Antibody Fv variants against a protease inhibitor I42 family protein

The target is a protease inhibitor I42 family protein from Sphingobacteriaceae bacterium: MKNLFFIVALFLASCSYQTIKVNDAQPCKVKLNKKFRINLPEDHRTGYTWQLNDEYDKSLLDRMNTVWEGNDNGVYFYFTAVKPGITILNFTSRNYNDINSIKEITIKVSED

The starting Fv, numbered sequentially along each chain (H: heavy, L: light, target residues unprefixed), is: VH: QVQLQQPGAELVQPGTSVRLSCKASGYSLNLYYIHWVKQRPGQGLEWIGEIVSMFDHVNYNEKFKTKATLTVDKSSSTAYMQLSSLTSEDSAVYYCTRRIFSTFGLNYWGQGTLVTVSA VL: DIQMTQSPASLSASVGETVTITCRASGNIDGLVAWYQQKQGKSPQLLVYNVNFLADGVPSRFSGSESGTQYSLKINSLQPEDFGSYYCQHSFSGGTTFGSGTKLELK

Folding the sequences together gives this model.
Amino acid sequence: MKNLFFIVALFLASCSYQTIKVNDAQPCKVKLNKKFRINLPEDHRTGYTWQLNDEYDKSLLDRMNTVWEGNDNGVYFYFTAVKPGITILNFTSRNYNDINSIKEITIKVSED
Amino acid sequence: QVQLQQPGAELVQPGTSVRLSCKASGYSLNLYYIHWVKQRPGQGLEWIGEIVSMFDHVNYNEKFKTKATLTVDKSSSTAYMQLSSLTSEDSAVYYCTRRIFSTFGLNYWGQGTLVTVSA
Amino acid sequence: DIQMTQSPASLSASVGETVTITCRASGNIDGLVAWYQQKQGKSPQLLVYNVNFLADGVPSRFSGSESGTQYSLKINSLQPEDFGSYYCQHSFSGGTTFGSGTKLELK
Repeated sequence: MKNLFFIVALFLASCSYQTIKVNDAQPCKVKLNKKFRINLPEDHRTGYTWQLNDEYDKSLLDRMNTVWEGNDNGVYFYFTAVKPGITILNFTSRNYNDINSIKEITIKVSED
Repeated sequence: QVQLQQPGAELVQPGTSVRLSCKASGYSLNLYYIHWVKQRPGQGLEWIGEIVSMFDHVNYNEKFKTKATLTVDKSSSTAYMQLSSLTSEDSAVYYCTRRIFSTFGLNYWGQGTLVTVSA
Repeated sequence: DIQMTQSPASLSASVGETVTITCRASGNIDGLVAWYQQKQGKSPQLLVYNVNFLADGVPSRFSGSESGTQYSLKINSLQPEDFGSYYCQHSFSGGTTFGSGTKLELK
């Protein structure tokens, strides 16, 4: 009796995103055609929220959704890397016209 | 239009201080890093430091830490650099300059202020 | 601390020639390199950023490249307005370093 063992490789594609935090080493390197997210601390009891300045190089990065995950987890900005190159993401923490913080994250998109 | 306006010249005495101005127009100064650059006659560019007013975040070239003090007046959209204890080595053109958000390249330059330190 | 060693210090060339100016970084700088032109008596002007991206309005006869820690600015078919001084720059969060400069003179 032969036990024929067919291993079906189930590719469980995890939709895990590379998560980048402000204290990570920069430039932050991401792979072409991969999705990533930026996590910033954001506590809504302060009245301040992060906004992405739209002057980054949009030919390199497609901006996806932005999701607030509660006062303890903060906010997530999602992107797809679509072209090799380097750009800076500039974020401002705002309460209307009152700005209390700026964060910059340098992204390097590499092939493969 | 982004513009950085600097006075053309300052004549000063050794041992004194001078405060150089850089008036910004066409944008909100408190969101951008303003850089200061020194150039002695016939010589190259030396980076002095950078400032953005929102966090009182100032970074200096170590060579200039005790020579230069960078400040910003948000109400007048003016960046300032004070040079202290002036000597003949401080005689130079001083530029203010600014990058855009997407790159570290310095896109906008003031016309420069010629500082002459004379006895 | 990253140092940028620029060469040559001076260069004589004729209109229509092609020239190359180089900067060597003392360590890895991840392509965070810009190039500036400064004409006599004028402020510097950005030519190239991030190794090989042309600033707005810069003619395509200018190009940048990298090989390891060496960075180059190439000017094809020199025009009369291209004579002046050139500087490389490394910049990143918290710091900026210029090369010593190259004076490009009409032969």

All structures and binding changes described here are computed predictions, not measurements.

H:Y33R/L:D30T loses to the starting design by a wide margin in predicted binding. Originally, H:Y33 in CDR-H1 only grazes E104, while L:D30 in CDR-L1 rests on P27, forms a salt bridge with K29 and makes a backbone hydrogen bond to K108. Threonine cannot supply that charge, but the variant has no reliable placement, so the cause is uncertain.

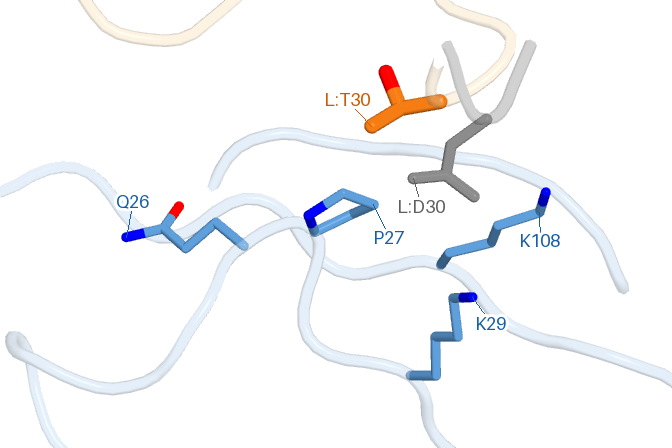
L:D30T, overlaid on the earlier pose, is shown near Q26, P27, K29 and K108, with the old side chain gray, the new one orange and target residues blue. Only one of the repeated predictions is pictured each time, with dashes for its possible hydrogen bonds; the discussion ignores those that don't recur across predictions.

If H:Y33W/H:T103I/L:F92I were made, binding would be expected to suffer greatly. H:Y33 and H:T103 (CDR-H3) originally just brush E104 and I88, respectively, and L:F92 (CDR-L3) lies against Q26. The new complex is too uncertain for contacts to explain the loss.

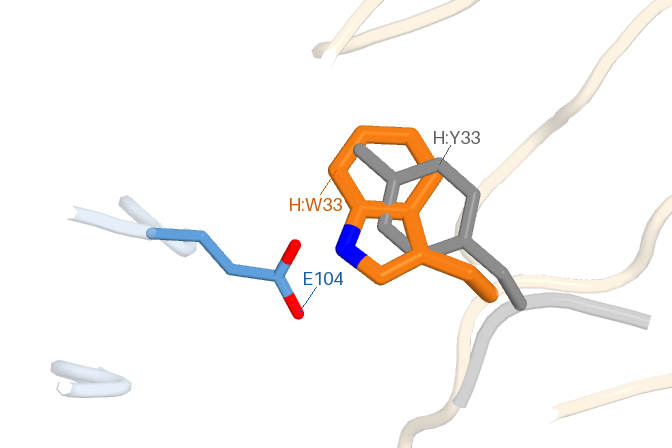
H:Y33W is shown beside target residue E104.

H:S102Y/L:D30Q yields a binder predicted to grip far less firmly than the starting design. H:S102 in CDR-H3 normally sits against Y56 and pairs its backbone with that of I88, a strand residue. Tyrosine adds bulk there, and glutamine removes the charge facing K29, but their contacts cannot be modelled confidently.

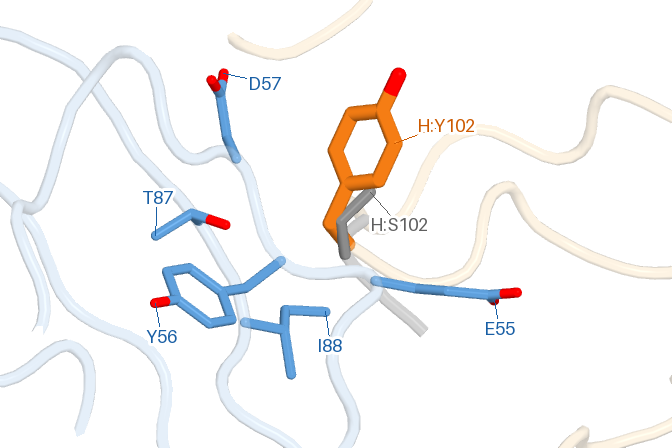
H:S102Y is shown with target residues E55, Y56, D57, T87 and I88.

Following H:F55Y/H:F101T/H:S102Y, predicted binding is about unchanged, and the starting sequence remains the working design. In CDR-H2, H:F55 lies against S101 and I102, whereas tyrosine hydrogen-bonds to S101 and the backbones of N100 and I102. In CDR-H3, H:F101 covers N53, E55 and N90, whereas threonine loses N53 but hydrogen-bonds to the other two. The added polar bonds may only offset the lost packing. H:Y102 keeps the Y56 contact and I88 pairing, so this position can accommodate a ring in some settings.

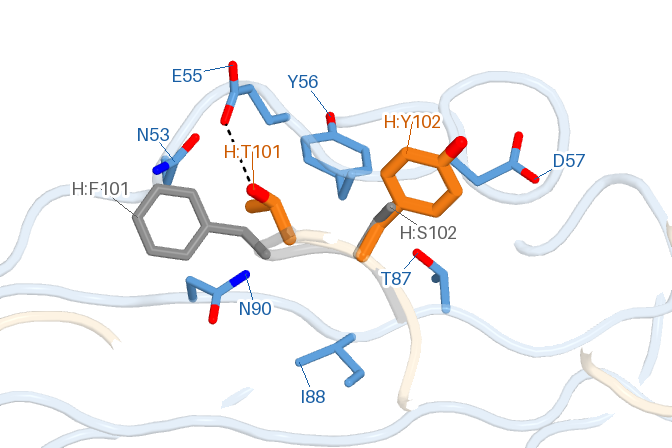
H:S102Y and H:F101T are shown with target residues including N53, E55, Y56, I88 and N90.

The H:L31V/H:F101L variant is predicted to perform better than the working design, and replaces it. Valine in CDR-H1 retains the contacts with I99 and I102, and leucine retains those with N53, E55 and N90. Smaller nonpolar side chains may fit these surfaces more easily, although the contacts do not reveal which change helps.

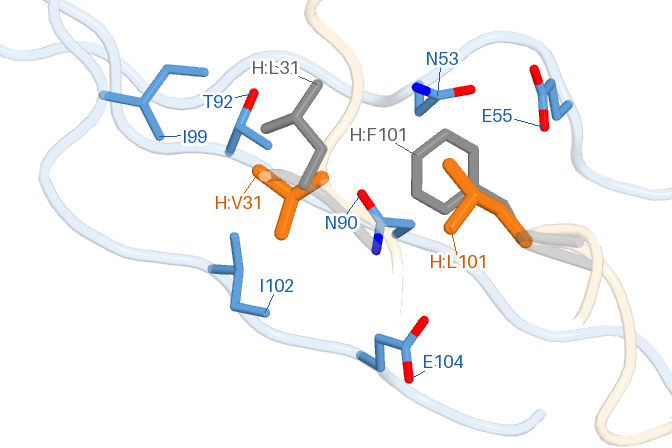
H:F101L and H:L31V are shown with target residues including N53, E55, N90, I99 and I102.

Between H:N30F/H:L101Y and the working design, the predicted advantage lies heavily with the latter. There, H:N30 in CDR-H1 hydrogen-bonds to N53 and E55, which H:L101 also touches. Two rings might crowd this polar patch, and phenylalanine has no side-chain group to make such bonds, but no dependable pose confirms this.

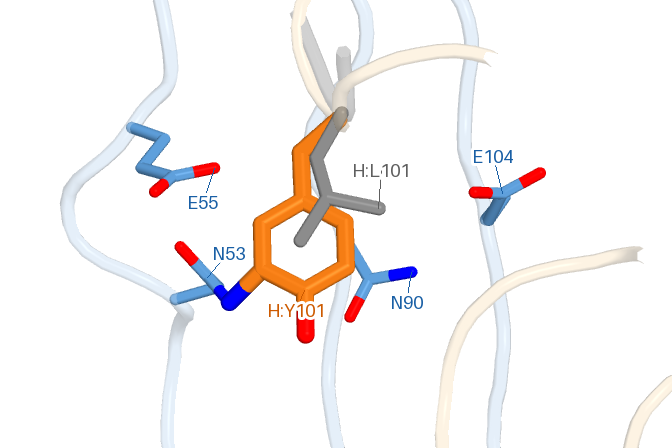
H:L101Y is shown among target residues N53, E55, N90 and E104.

Making H:L101V/L:N50R would be expected to compromise binding severely. L:N50 in CDR-L2 lies against I86 and hydrogen-bonds to its backbone. Arginine is much longer and charged, while valine shortens the reach toward N53, E55 and N90. Either could matter, and the variant cannot be placed with confidence.

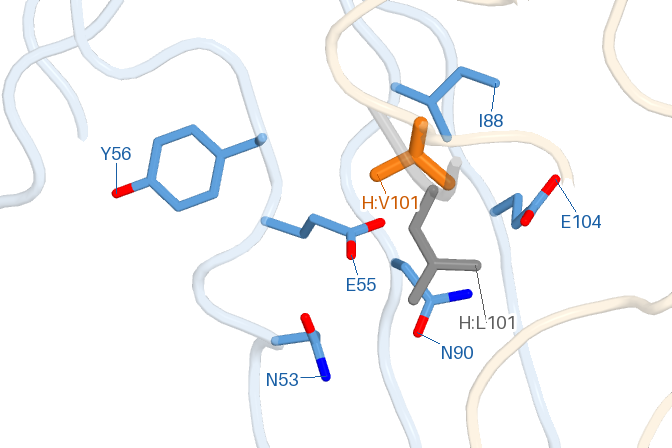
H:L101V is shown with target residues N53, E55, Y56, I88, N90 and E104.

L:D30Y/L:G31Y gives a much weaker modelled grip than the working design. L:Y31 presses against I86 and K108, which glycine scarcely reaches. However, L:Y30 keeps only P27, giving up the K29 salt bridge and K108 hydrogen bond, and neighbouring L:L32 loses I86. Extra aromatic surface in CDR-L1 apparently does not repay these losses.

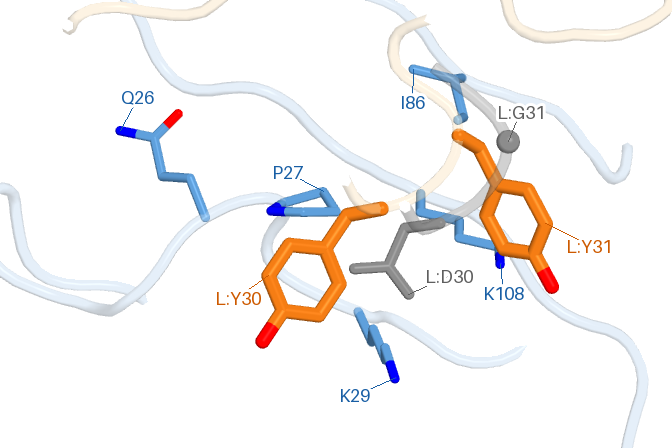
L:D30Y and L:G31Y are shown with target residues Q26, P27, K29, I86 and K108.

After H:N30D/H:M54G/H:F55I, the complex shows improved predicted binding, and all three changes are carried forward. H:D30 trades the hydrogen bonds to N53 and E55 for a salt bridge with R94 and contact with I99. In CDR-H2, H:M54 has no stable contact by this stage, and glycine merely skims I99. H:I55 covers I99, S101 and I102, where phenylalanine had settled on I99, N100 and S101, while H:V31 loses I102. The charge pair and aliphatic packing are both plausible contributors.

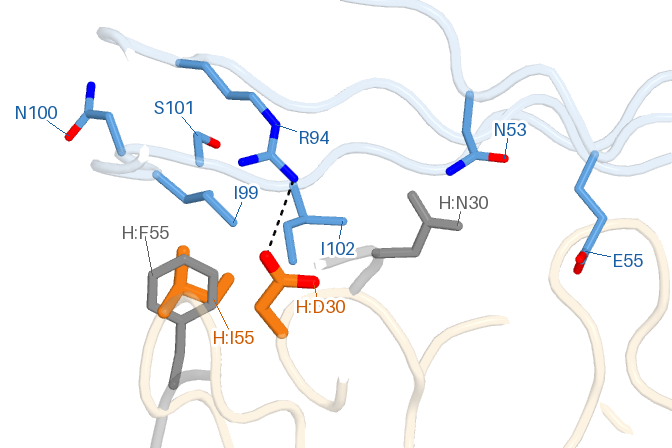
H:F55I and H:N30D are shown with target residues N53, E55, R94 and I99 to I102.

Against the target, H:T103Q/L:N50L is predicted to perform worse than the working design. Either residue at H:103 hardly reaches I88. L:L50 still touches I86 but cannot hydrogen-bond to its backbone, which may account for part of the decline. The L:D30 bond to K108 and the packing of H:Y32 against E55 also disappear.

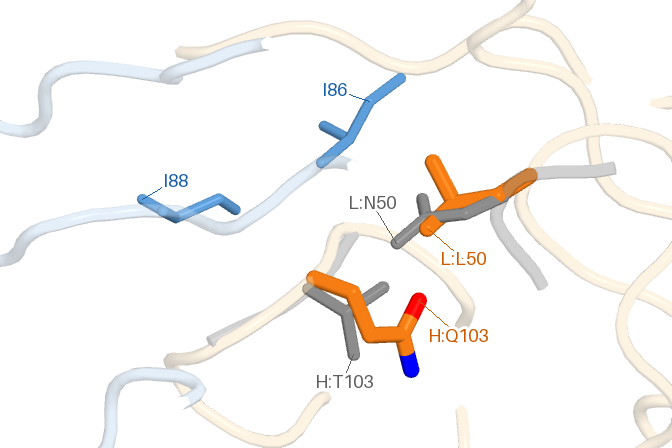
L:N50L and H:T103Q are shown with target residues I86 and I88.

Comparing H:L101Y/H:S102F/L:G31P with the working design, the prediction strongly favors the working design. In it, H:L101 and H:S102 both make backbone hydrogen bonds to E55, and H:S102 also pairs with I88. Adjacent rings could disturb this arrangement, and proline could distort CDR-L1 near I86 and K108, but the variant's own contacts are unresolved.

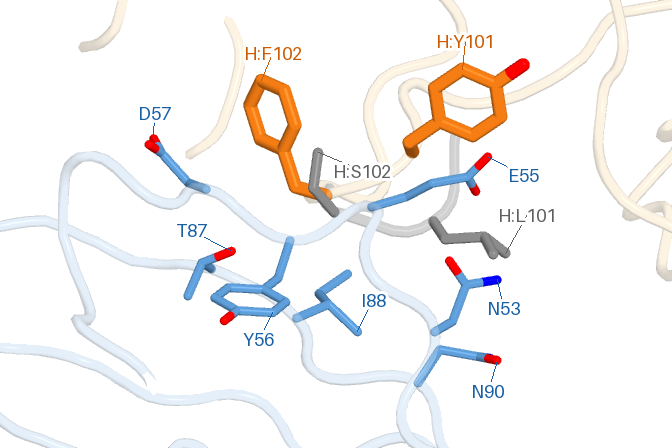
H:S102F and H:L101Y are shown with target residues including N53, E55, Y56, I88 and N90.

If H:L101R/L:D30Q were introduced, binding would be expected to fall sharply. Arginine keeps leucine's packing partners and gains a salt bridge with E55, but the backbone bond to E55 goes, as do the H:Y32 contacts with it. L:Q30 reduces the K29 salt bridge to a neutral hydrogen bond. A new charge pair thus seems unable to make up for the displaced interactions.

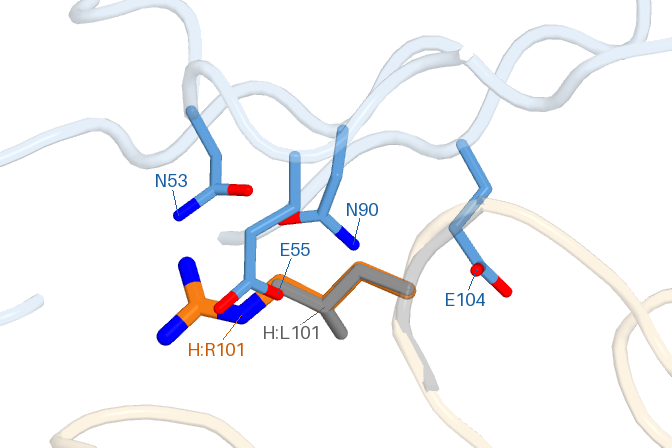
H:L101R is shown among target residues N53, E55, N90 and E104.

H:L101Q/L:G31V produces a binder computed to hold the target far more loosely than the working design. Glutamine puts a polar amide where leucine meets N53, E55 and N90, and valine adds bulk near I86 and K108. Without a trustworthy pose, neither can be singled out.

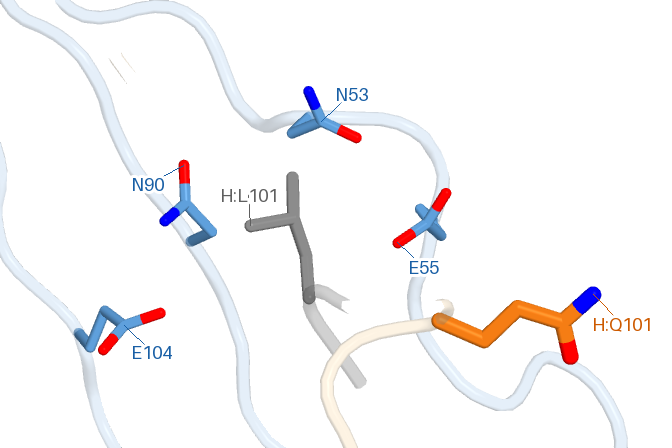
H:L101Q, overlaid on the earlier pose, is shown with target residues N53, E55, N90 and E104.

Following H:G54S/H:S102I/L:D30Q, modelled binding is greatly impaired. Serine contacts I99 more fully than glycine does. H:I102 retains Y56 and the I88 pairing but lacks the backbone bond to E55, and L:Q30 retains P27 and K108 but no longer engages K29. The missing salt bridge is again a likely factor.

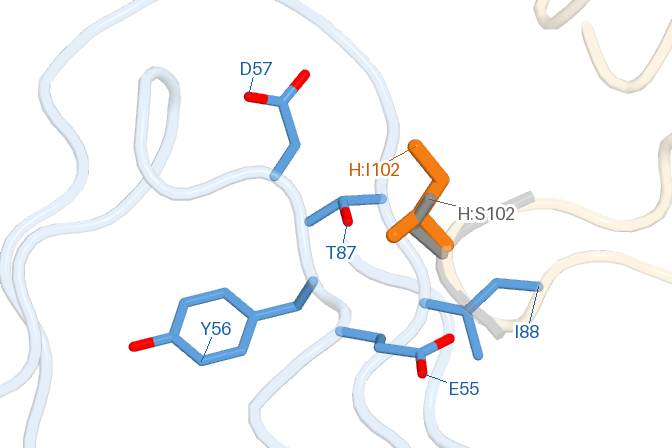
H:S102I is shown with target residues E55, Y56, D57, T87 and I88.

The H:D56G/H:V58T variant outperforms the working design in predicted binding and is adopted. Neither CDR-H2 position has a stable target contact before or after, so the effect is presumably indirect, perhaps through loop shape. Elsewhere, H:Y33 gains a hydrogen bond to N90, H:V31 regains I102 and H:I55 reaches N100, while H:D30 leaves I99 and H:Y32 leaves E55.

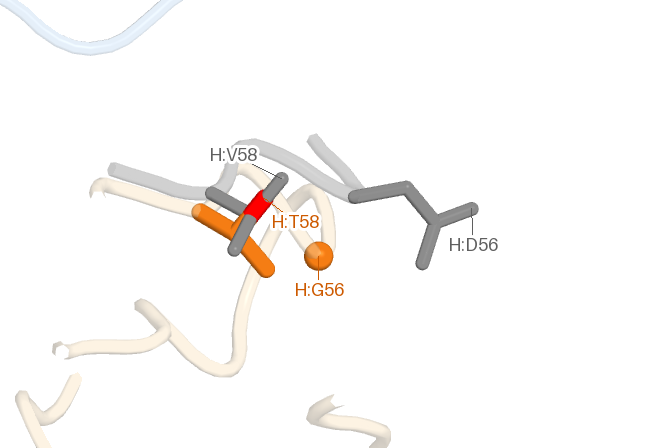
H:D56G and H:V58T are shown, with no target residue near enough to draw.

The best design overall, predicted to bind far better than the start and with a confidently modelled interface, carries H:N30D/H:L31V/H:M54G/H:F55I/H:D56G/H:V58T/H:F101L: VH: QVQLQQPGAELVQPGTSVRLSCKASGYSLDVYYIHWVKQRPGQGLEWIGEIVSGIGHTNYNEKFKTKATLTVDKSSSTAYMQLSSLTSEDSAVYYCTRRILSTFGLNYWGQGTLVTVSA VL: DIQMTQSPASLSASVGETVTITCRASGNIDGLVAWYQQKQGKSPQLLVYNVNFLADGVPSRFSGSESGTQYSLKINSLQPEDFGSYYCQHSFSGGTTFGSGTKLELK

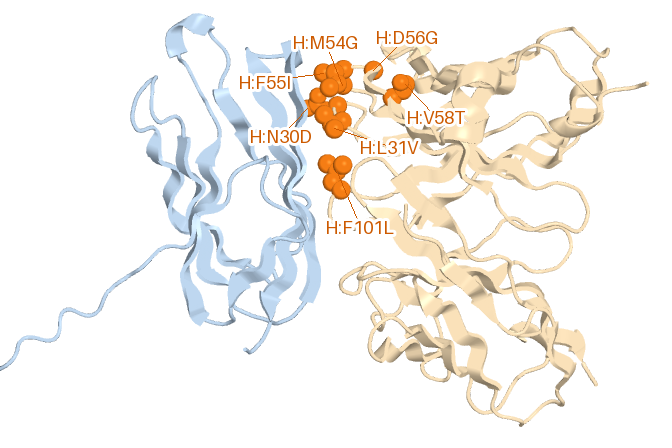
The final complex is shown with the target pale blue, the binder pale orange and the changed side chains as orange spheres.

The predictions favor a binder that meets this target's exposed strand isoleucines with nonpolar side chains and nearby charges with opposite ones. H:V31, H:V52 and H:I55 cover the I99 and I102 patch, H:F104 covers I88, and L:L32 covers I86. Salt bridges join H:D30 to R94, H:R99 to E104 and L:D30 to K29. Hydrogen bonds link H:S102 and L:N50 to the backbones of I88 and I86, and H:Y33 to N90. At H:101, facing N53, E55 and N90, the best designs carry leucine.

The predictions most consistently disfavor removing the charge at L:D30. Designs that replace L:G31, L:N50 or H:Y33, or exchange H:L101 for tyrosine, valine, arginine or glutamine, also fare worse, and none that enlarges H:S102 improves. Because every change comes with others, these preferences are inferred from combinations. They favor preserving the charge pairs and backbone hydrogen bonds, and using compact side chains in CDR-H1 and CDR-H2 over adding bulk for extra contact.